Substitutions in a minibinder against a bacterial toxin

The target is a bacterial toxin, or possibly one domain of it: MSIRWDPLKNEWLKRTRGISFEDILRAPFVAIEQHPKRPNQKLMLFEREGYIWVVPYVENGEEVFLKTLFPSRMYTKKWIRGELE

The starting binder has 82 residues: SEEERRFEEMLKVAPSFVDDIVMIAMDFKGMSEEEALRRARRRAIRNLIKIYEGGGEPSPEKRRRIEEAVDEAIRRYREKHQ

Co-folded model of the target and the binder:
């Protein structure tokens, strides 16, 4: 399985949100969730500095394409309550 | 010029910022589309200004081009989603 992303998007995410895809992939993995609105996307959840970061992705064969990353208050609350997974 | 080329490449990110902000606002925060698009305009413009490489504030001309790129991205979003 290979993990890919748009390199320009990754650069801009680092500049605007302070974290790149490489950075978030090094954080502790928490769970896989289904995207609440997009049936062809899933979410990788990572913990970083006490907060859950969401990475939506699509699968194409053995490749995973990461779409974006953002912190989530809702998933952080679920994580604290032991409700993820 | 190289500076102009880099600026044009930066503007191409506007649709991605709009798409991300709208998706997060609507799909994860429960905002209406109208509220999400207003948020996307403000934040995408701010993000592009933040990553602008011209050493400080963009000129009025470059600010207009940033705003136009975001407004065009929003127009395309509306056309795509009715």
């Amino acid at each position: 399985m290979s993990i890919r992303w748009d390199p320009l998007k990754n650069e801009w995410l680092k500049r605007t949100r302070g974290i790149s895809f490489e950075d978030i992939l090094r954080a502790p993995f928490v769970a896989i969730e289904q995207h609440p609105k997009r049936p062809n996307q899933k979410l990788m959840l990572f913990e970083r500095e006490g907060y859950i970061w969401v990475v939506p992705y699509v699968e194409n064969g053995e490749e995973v394409f990461l779409k974006t990353l953002f912190p989530s208050r809702m998933y952080t609350k679920k994580w604290i309550r032991g409700e993820l997974e | 010029s190289e500076e102009e080329r880099r600026f044009e490449e930066m503007l191409k990110v506007a649709p991605s910022f709009v798409d991300d902000i709208v998706m997060i606002a609507m799909d994860f925060k429960g905002m209406s589309e109208e509220e999400a698009l207003r948020r996307a305009r403000r934040r995408a413009i701010r993000n592009l200004i933040k990553i602008y490489e011209g050493g400080g504030e963009p000129s009025p001309e470059k600010r207009r081009r940033i705003e136009e790129a975001v407004d065009e991205a929003i127009r395309r979003y509306r056309e795509k989603h009715q």

All structures and outcomes here are model-based predictions, and none has been tested experimentally.

How would you rate the binder substitution E9R as a modification to predicted binding?

Result: Very harmful, most likely. In the starting design, which is the first baseline, E9 sits on helix 1 and only grazes target L8. With arginine there, the binder cannot be placed on the target with confidence. A long, positive side chain may be a poor neighbour for the leucine, though so faint an original contact does not explain the size of the loss. E9 stays.

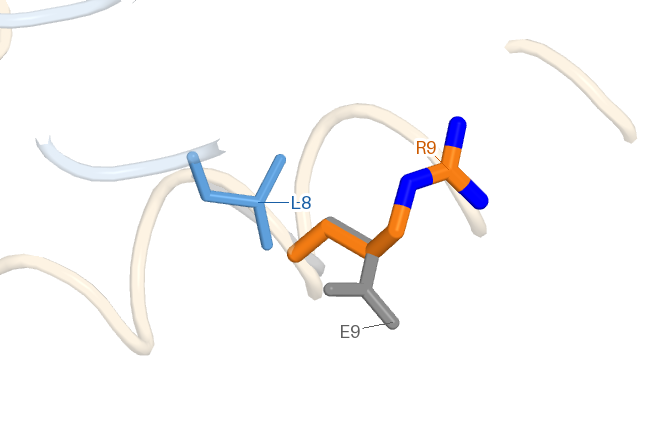
E9R near target L8, with the variant laid onto the earlier design's pose; in close-ups the old side chain is gray, the new one orange and target residues blue. These views use one predicted model apiece and draw its polar contacts as dashes; only those that persist from model to model count as bonds in the text.

What impact does F28T have on the predicted binding strength of this binder?

Result: Predicted binding strength decreases sharply. Binder F28, on helix 1, nestles among target H35, P36, L43, F70 and Y75, and the threonine variant has no reliable bound arrangement. A small, polar side chain probably cannot fill this largely hydrophobic pocket as the phenyl ring does. The baseline is unchanged.

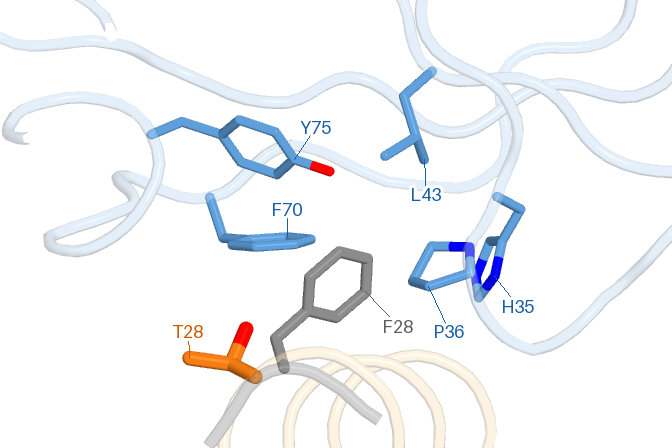
F28T with target H35, P36, L43, F70 and Y75.

What verdict would you give M23I for binding the target in the model?

Result: Neutral; predicted binding is about flat. Binder M23, on helix 1, lies against target R38, whereas the shorter isoleucine makes no lasting contact. Elsewhere, binder F17 gains packing with target T16, and binder D20 gains packing with target K9 and a salt bridge to target R17. Packing is lost between binder D20 and target T68, and between binder F28 and target Y75. These changes may roughly cancel, and M23 stays.

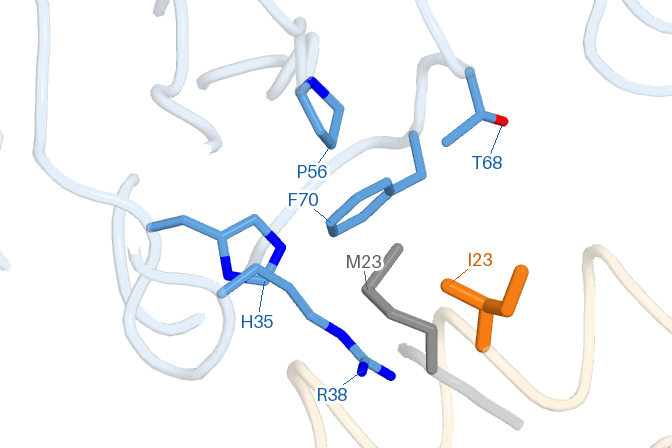
M23I with target H35, R38, P56, T68 and F70.

How does V13G rate as a change to the binder's predicted binding?

Result: Beneficial, most likely. Binder V13, on helix 1, rests against target W12. Glycine hardly reaches that ring, while binder F17, a turn along the helix, picks up contact with target T16. Glycine usually costs a helix some stability, but removing the branched valine may let this one settle more comfortably beside the bulky tryptophan. V13G joins the baseline.

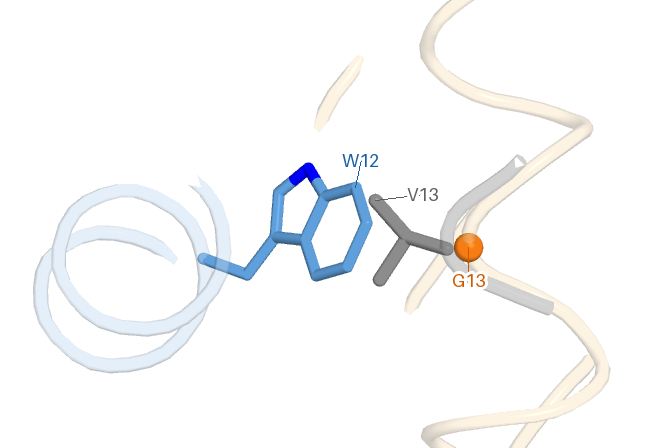
V13G beside target W12.

How does F28S affect the binder's computed binding strength?

Result: Computed binding strength falls far below the new baseline. Serine removes the binder ring that touches target H35, P36, L43, F70 and Y75, and no convincing complex emerges. As with threonine, the likely cause is a pocket left mostly empty, with a hydroxyl offered where broad nonpolar contact is needed. F28 is kept.

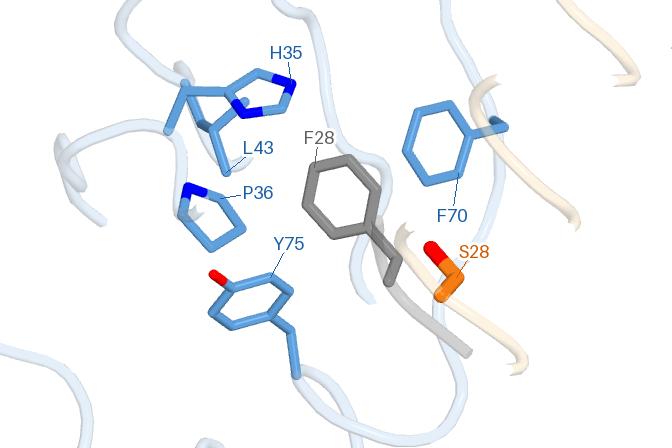
F28S with target H35, P36, L43, F70 and Y75.

What is the verdict on D20S for predicted binding to the target?

Result: Strongly unfavourable; predicted binding goes down. Binder D20, on helix 1, forms a salt bridge with target K9 and both touches and hydrogen-bonds to target T68. The serine variant's position on the target is uncertain. Serine can form hydrogen bonds, but it is shorter and uncharged, which suggests that the carboxylate's charge and reach matter. D20 remains.

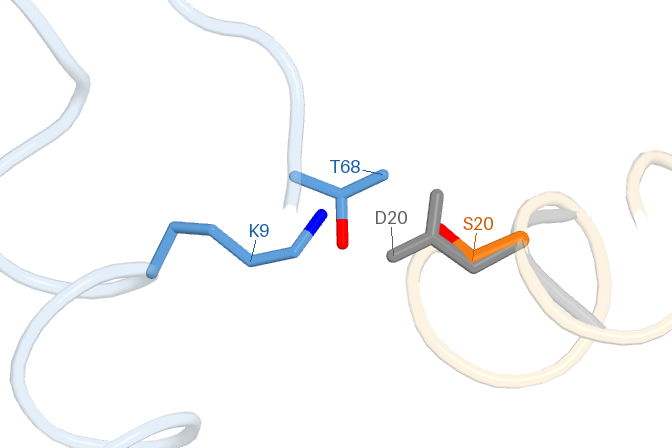
D20S with target K9 and T68, the variant overlaid on the earlier design's pose.

How would you rate N47H for its effect on modelled binding?

Result: Neutral, most likely. Binder N47, on helix 2, leans on target T16, and histidine does the same. Binder E9 gains contact with target L8, while the backbone hydrogen bond from binder I51 to target R15 disappears. There appears to be room for a ring at position 47, but no net reward for it. The variant is not carried forward.

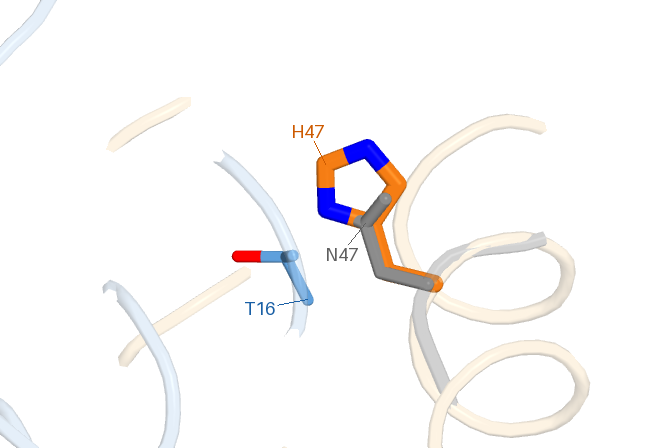
N47H beside target T16.

What is the impact of E9Y on expected binding strength?

Result: Expected binding strength decreases. In the current baseline, binder E9 only brushes target L8 and W12. Tyrosine makes fuller contact with L8, yet the design fares worse, so the contacts alone do not explain the outcome. Perhaps the large ring fits awkwardly at this edge of the interface. The baseline keeps E9.

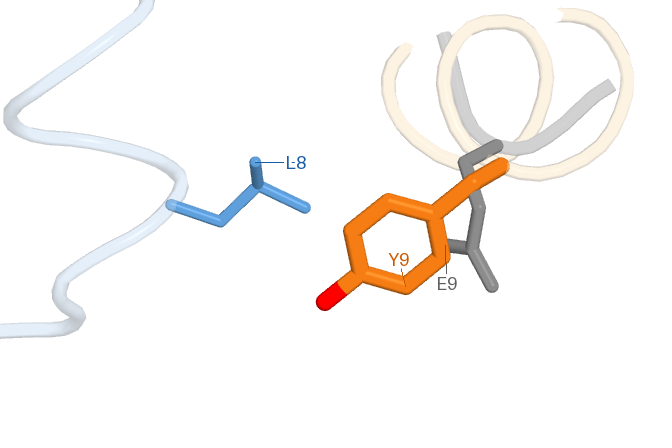
E9Y beside target L8.

What verdict does F28Y earn for modelled binding to the target?

Result: Unfavourable; modelled binding goes down a long way. Tyrosine still touches target H35, P36 and F70 and adds a hydrogen bond to H35, while binder M26 gains a backbone hydrogen bond to target K37. However, phenylalanine's contacts with target L43 and Y75 are gone. The added hydroxyl probably keeps the ring from seating fully, and the new polar bonds do not seem to repay that loss. F28 stays.

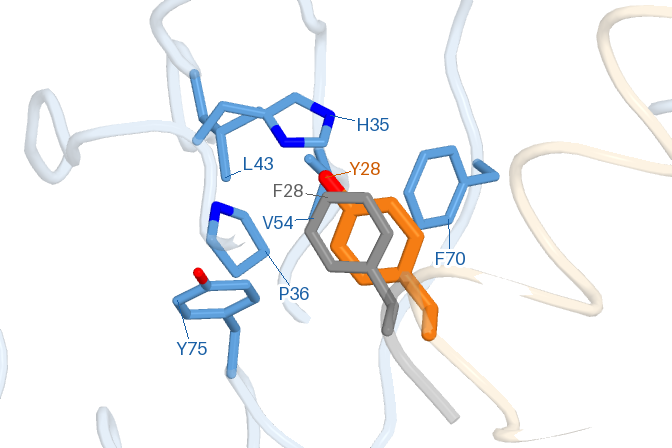
F28Y with target H35, P36, L43, V54, F70 and Y75.

As a modification to predicted binding, how does D20Y rate?

Result: Very harmful, most likely. The binder gives up the aspartate that links it to target K9 and T68, and the model finds no dependable way to dock it. Tyrosine is much larger than serine but likewise neutral. Together, the two variants suggest that a hydroxyl cannot stand in for a compact negative charge beside the lysine. D20 is retained.

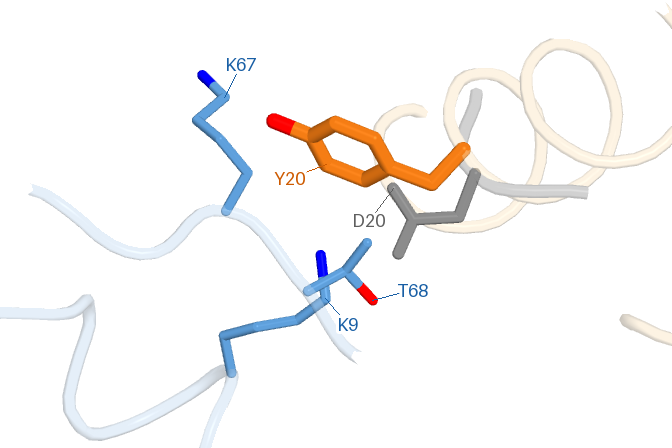
D20Y with target K9, K67 and T68, the variant overlaid on the earlier design's pose.

What does E9I do to the predicted binding strength of this binder?

Result: Predicted binding strength increases. Where the binder's glutamate only skims target L8 and W12, isoleucine packs against L8. A compact aliphatic side chain plausibly suits the leucine better than charged glutamate or arginine, and avoids the bulk of tyrosine. E9I is carried forward alongside V13G.

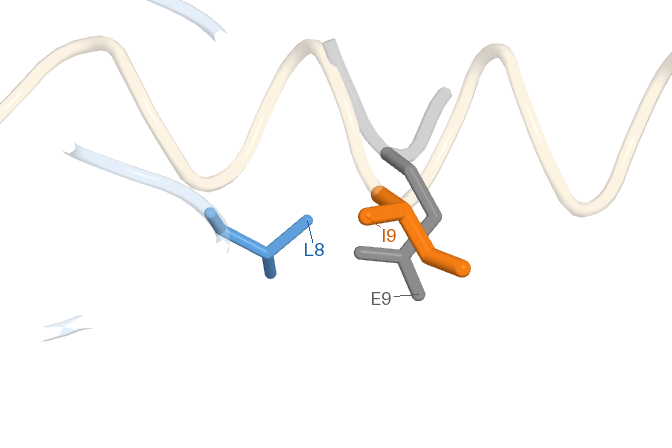
E9I beside target L8.

What verdict would you give E3A for computed binding?

Result: Neutral; computed binding is essentially flat. Binder position 3 lies near the start of helix 1, and neither glutamate nor alanine keeps in contact with the target, which probably explains the tolerance. A hydrogen bond from binder K50 to the backbone of target T16 is lost at no evident cost. The baseline keeps E3.

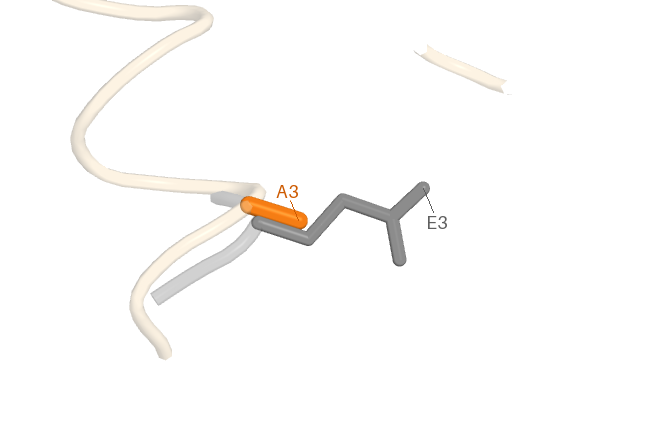
E3A, with no target residue close enough to be drawn.

How would you rate D27E as a change to expected binding?

Result: Very harmful, most likely. Binder D27, on helix 1, sits against target H35 and K37 and forms a salt bridge with target R38. Glutamate keeps the charge and adds just one methylene group, yet the complex can no longer be modelled with confidence. This basic target loop seems to need the carboxylate at a particular distance from the helix. D27 stays.

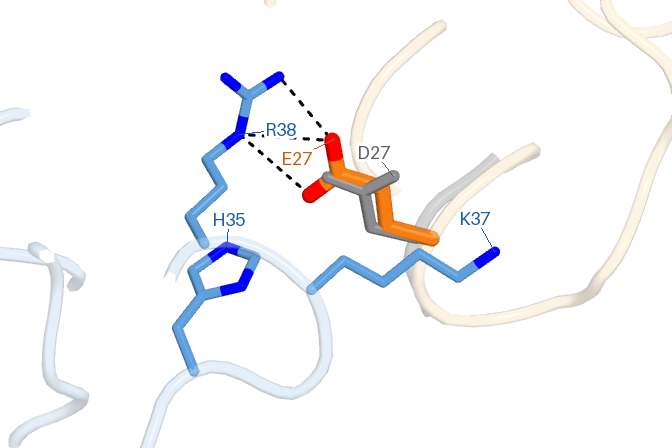
D27E with target H35, K37 and R38.

What impact does D27W have on modelled binding strength?

Result: Modelled binding strength decreases greatly. Tryptophan replaces the small acid that meets target H35, K37 and R38, and the variant has no well-defined place on the target. It cannot form the salt bridge, and its large ring system may also crowd the loop. The substitution is dropped.

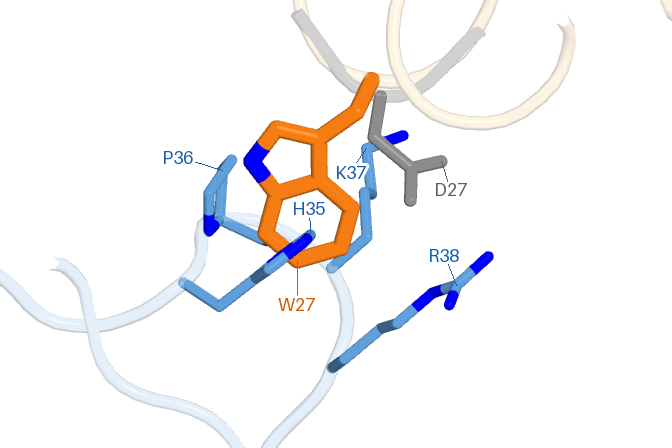
D27W with target H35, P36, K37 and R38, the variant overlaid on the earlier design's pose.

What is your verdict on I9V for predicted binding to the target?

Result: Neutral; predicted binding holds about level. Valine at binder position 9 meets target L8 just as isoleucine does. Both are compact, branched and nonpolar, so that shared character appears to matter more than isoleucine's extra carbon. I9 remains in the baseline.

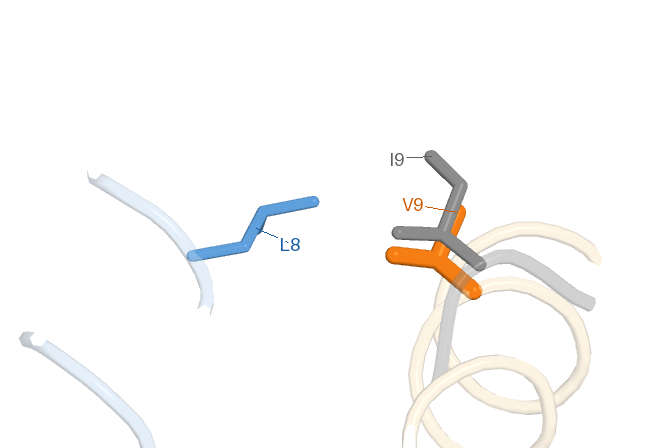
I9V beside target L8.

How does E53F rate as a modification to computed binding?

Result: Very harmful, most likely. Binder E53, in a loop, lies along target R15 and forms a salt bridge with it, though it is also near the like charge of target E11. Phenylalanine removes that repulsion but holds no steady contact with the target. New packing of binder S16 with target W12, and of binder I51 with target T16, does not rescue the variant. The pairing with R15 is probably worth more than the repulsion costs, and E53 is kept.

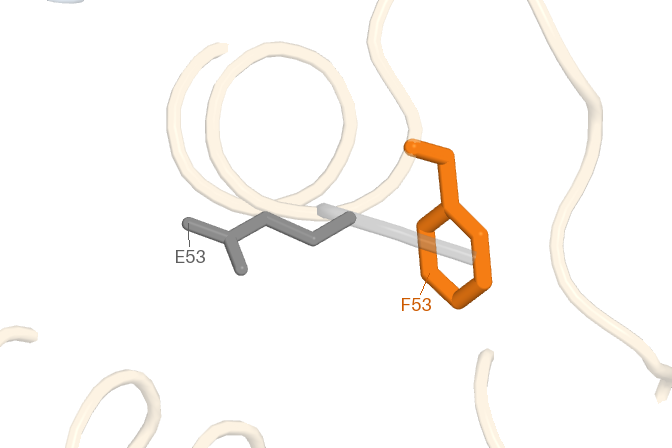
E53F, with the old binder laid onto the new pose and no target residue near enough to be drawn.

How does N47D affect the binder's expected binding strength?

Result: Expected binding strength increases. Aspartate on helix 2 touches target T16 as asparagine does, and binder D20 gains a salt bridge to target R17. Meanwhile, binder I9 loses its packing with target L8, and target T16 loses both its contact with binder F17 and the hydrogen bond from binder K50 to its backbone. Extra negative charge may suit a target stretch where R15 and R17 flank T16, although D47 forms no salt bridge itself. N47D enters the baseline.

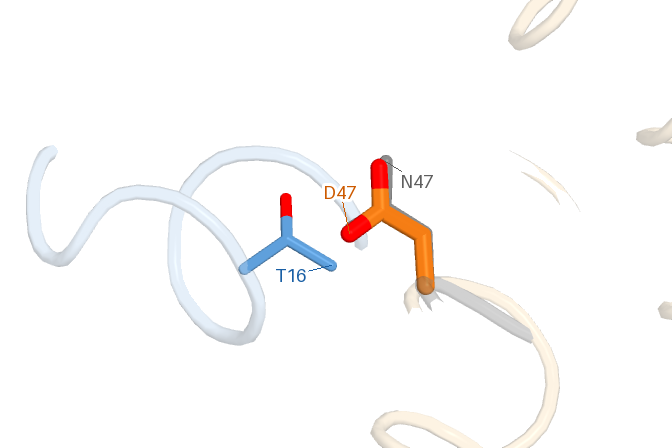
N47D beside target T16.

What verdict would you give D27Y for modelled binding?

Result: Strongly unfavourable; modelled binding goes down. Tyrosine keeps the aspartate's contact with target K37 but loses target H35 and the salt bridge to target R38. Binder D19 pairs with R38 instead, and binder F28 also parts from H35. The bulky ring seems to disturb its neighbour's fit as well as removing a well-placed charge. D27 is retained.

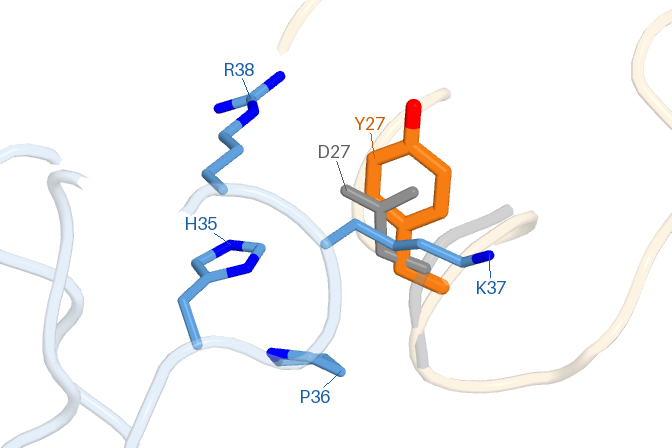
D27Y with target H35, P36, K37 and R38.

The best design overall carries E9I, V13G and N47D. It is predicted to bind far better than the starting design, and its interface is modelled with confidence.

Its sequence is: SEEERRFEIMLKGAPSFVDDIVMIAMDFKGMSEEEALRRARRRAIRDLIKIYEGGGEPSPEKRRRIEEAVDEAIRRYREKHQ

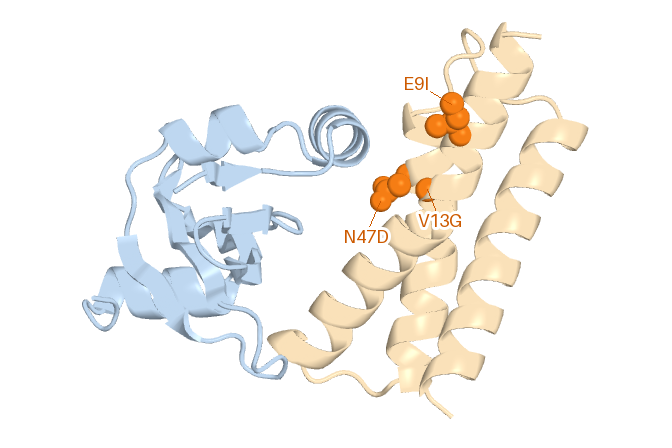
The whole final complex, with the target pale blue, the binder pale orange and the side chains that differ from the start shown as orange spheres.

What does this target want from a binder? The predictions favour an interface carried by binder D20, D27 and F28 on helix 1, together with E53 in a loop. Position 28 does best as phenylalanine, seated among target H35, P36, L43, F70 and Y75. Position 20 favours aspartate facing target K9, R17 and T68, position 27 favours aspartate paired with target R38, and position 53 favours glutamate paired with target R15. Binder S16, F17, I24, K50 and I51 also touch the target in the final model, but no variant tests them.

The predicted gains come from around those anchors: glycine at binder position 13 beside target W12, aspartate at position 47 beside target T16, and isoleucine or valine at position 9, although its packing with target L8 does not persist in the final model. The predictions argue against arginine or tyrosine at position 9, small polar residues at 28, and uncharged replacements for the acids at 20, 27 and 53. They also warn against trusting chemical similarity at the anchors, where even D27E and F28Y carry a large predicted cost.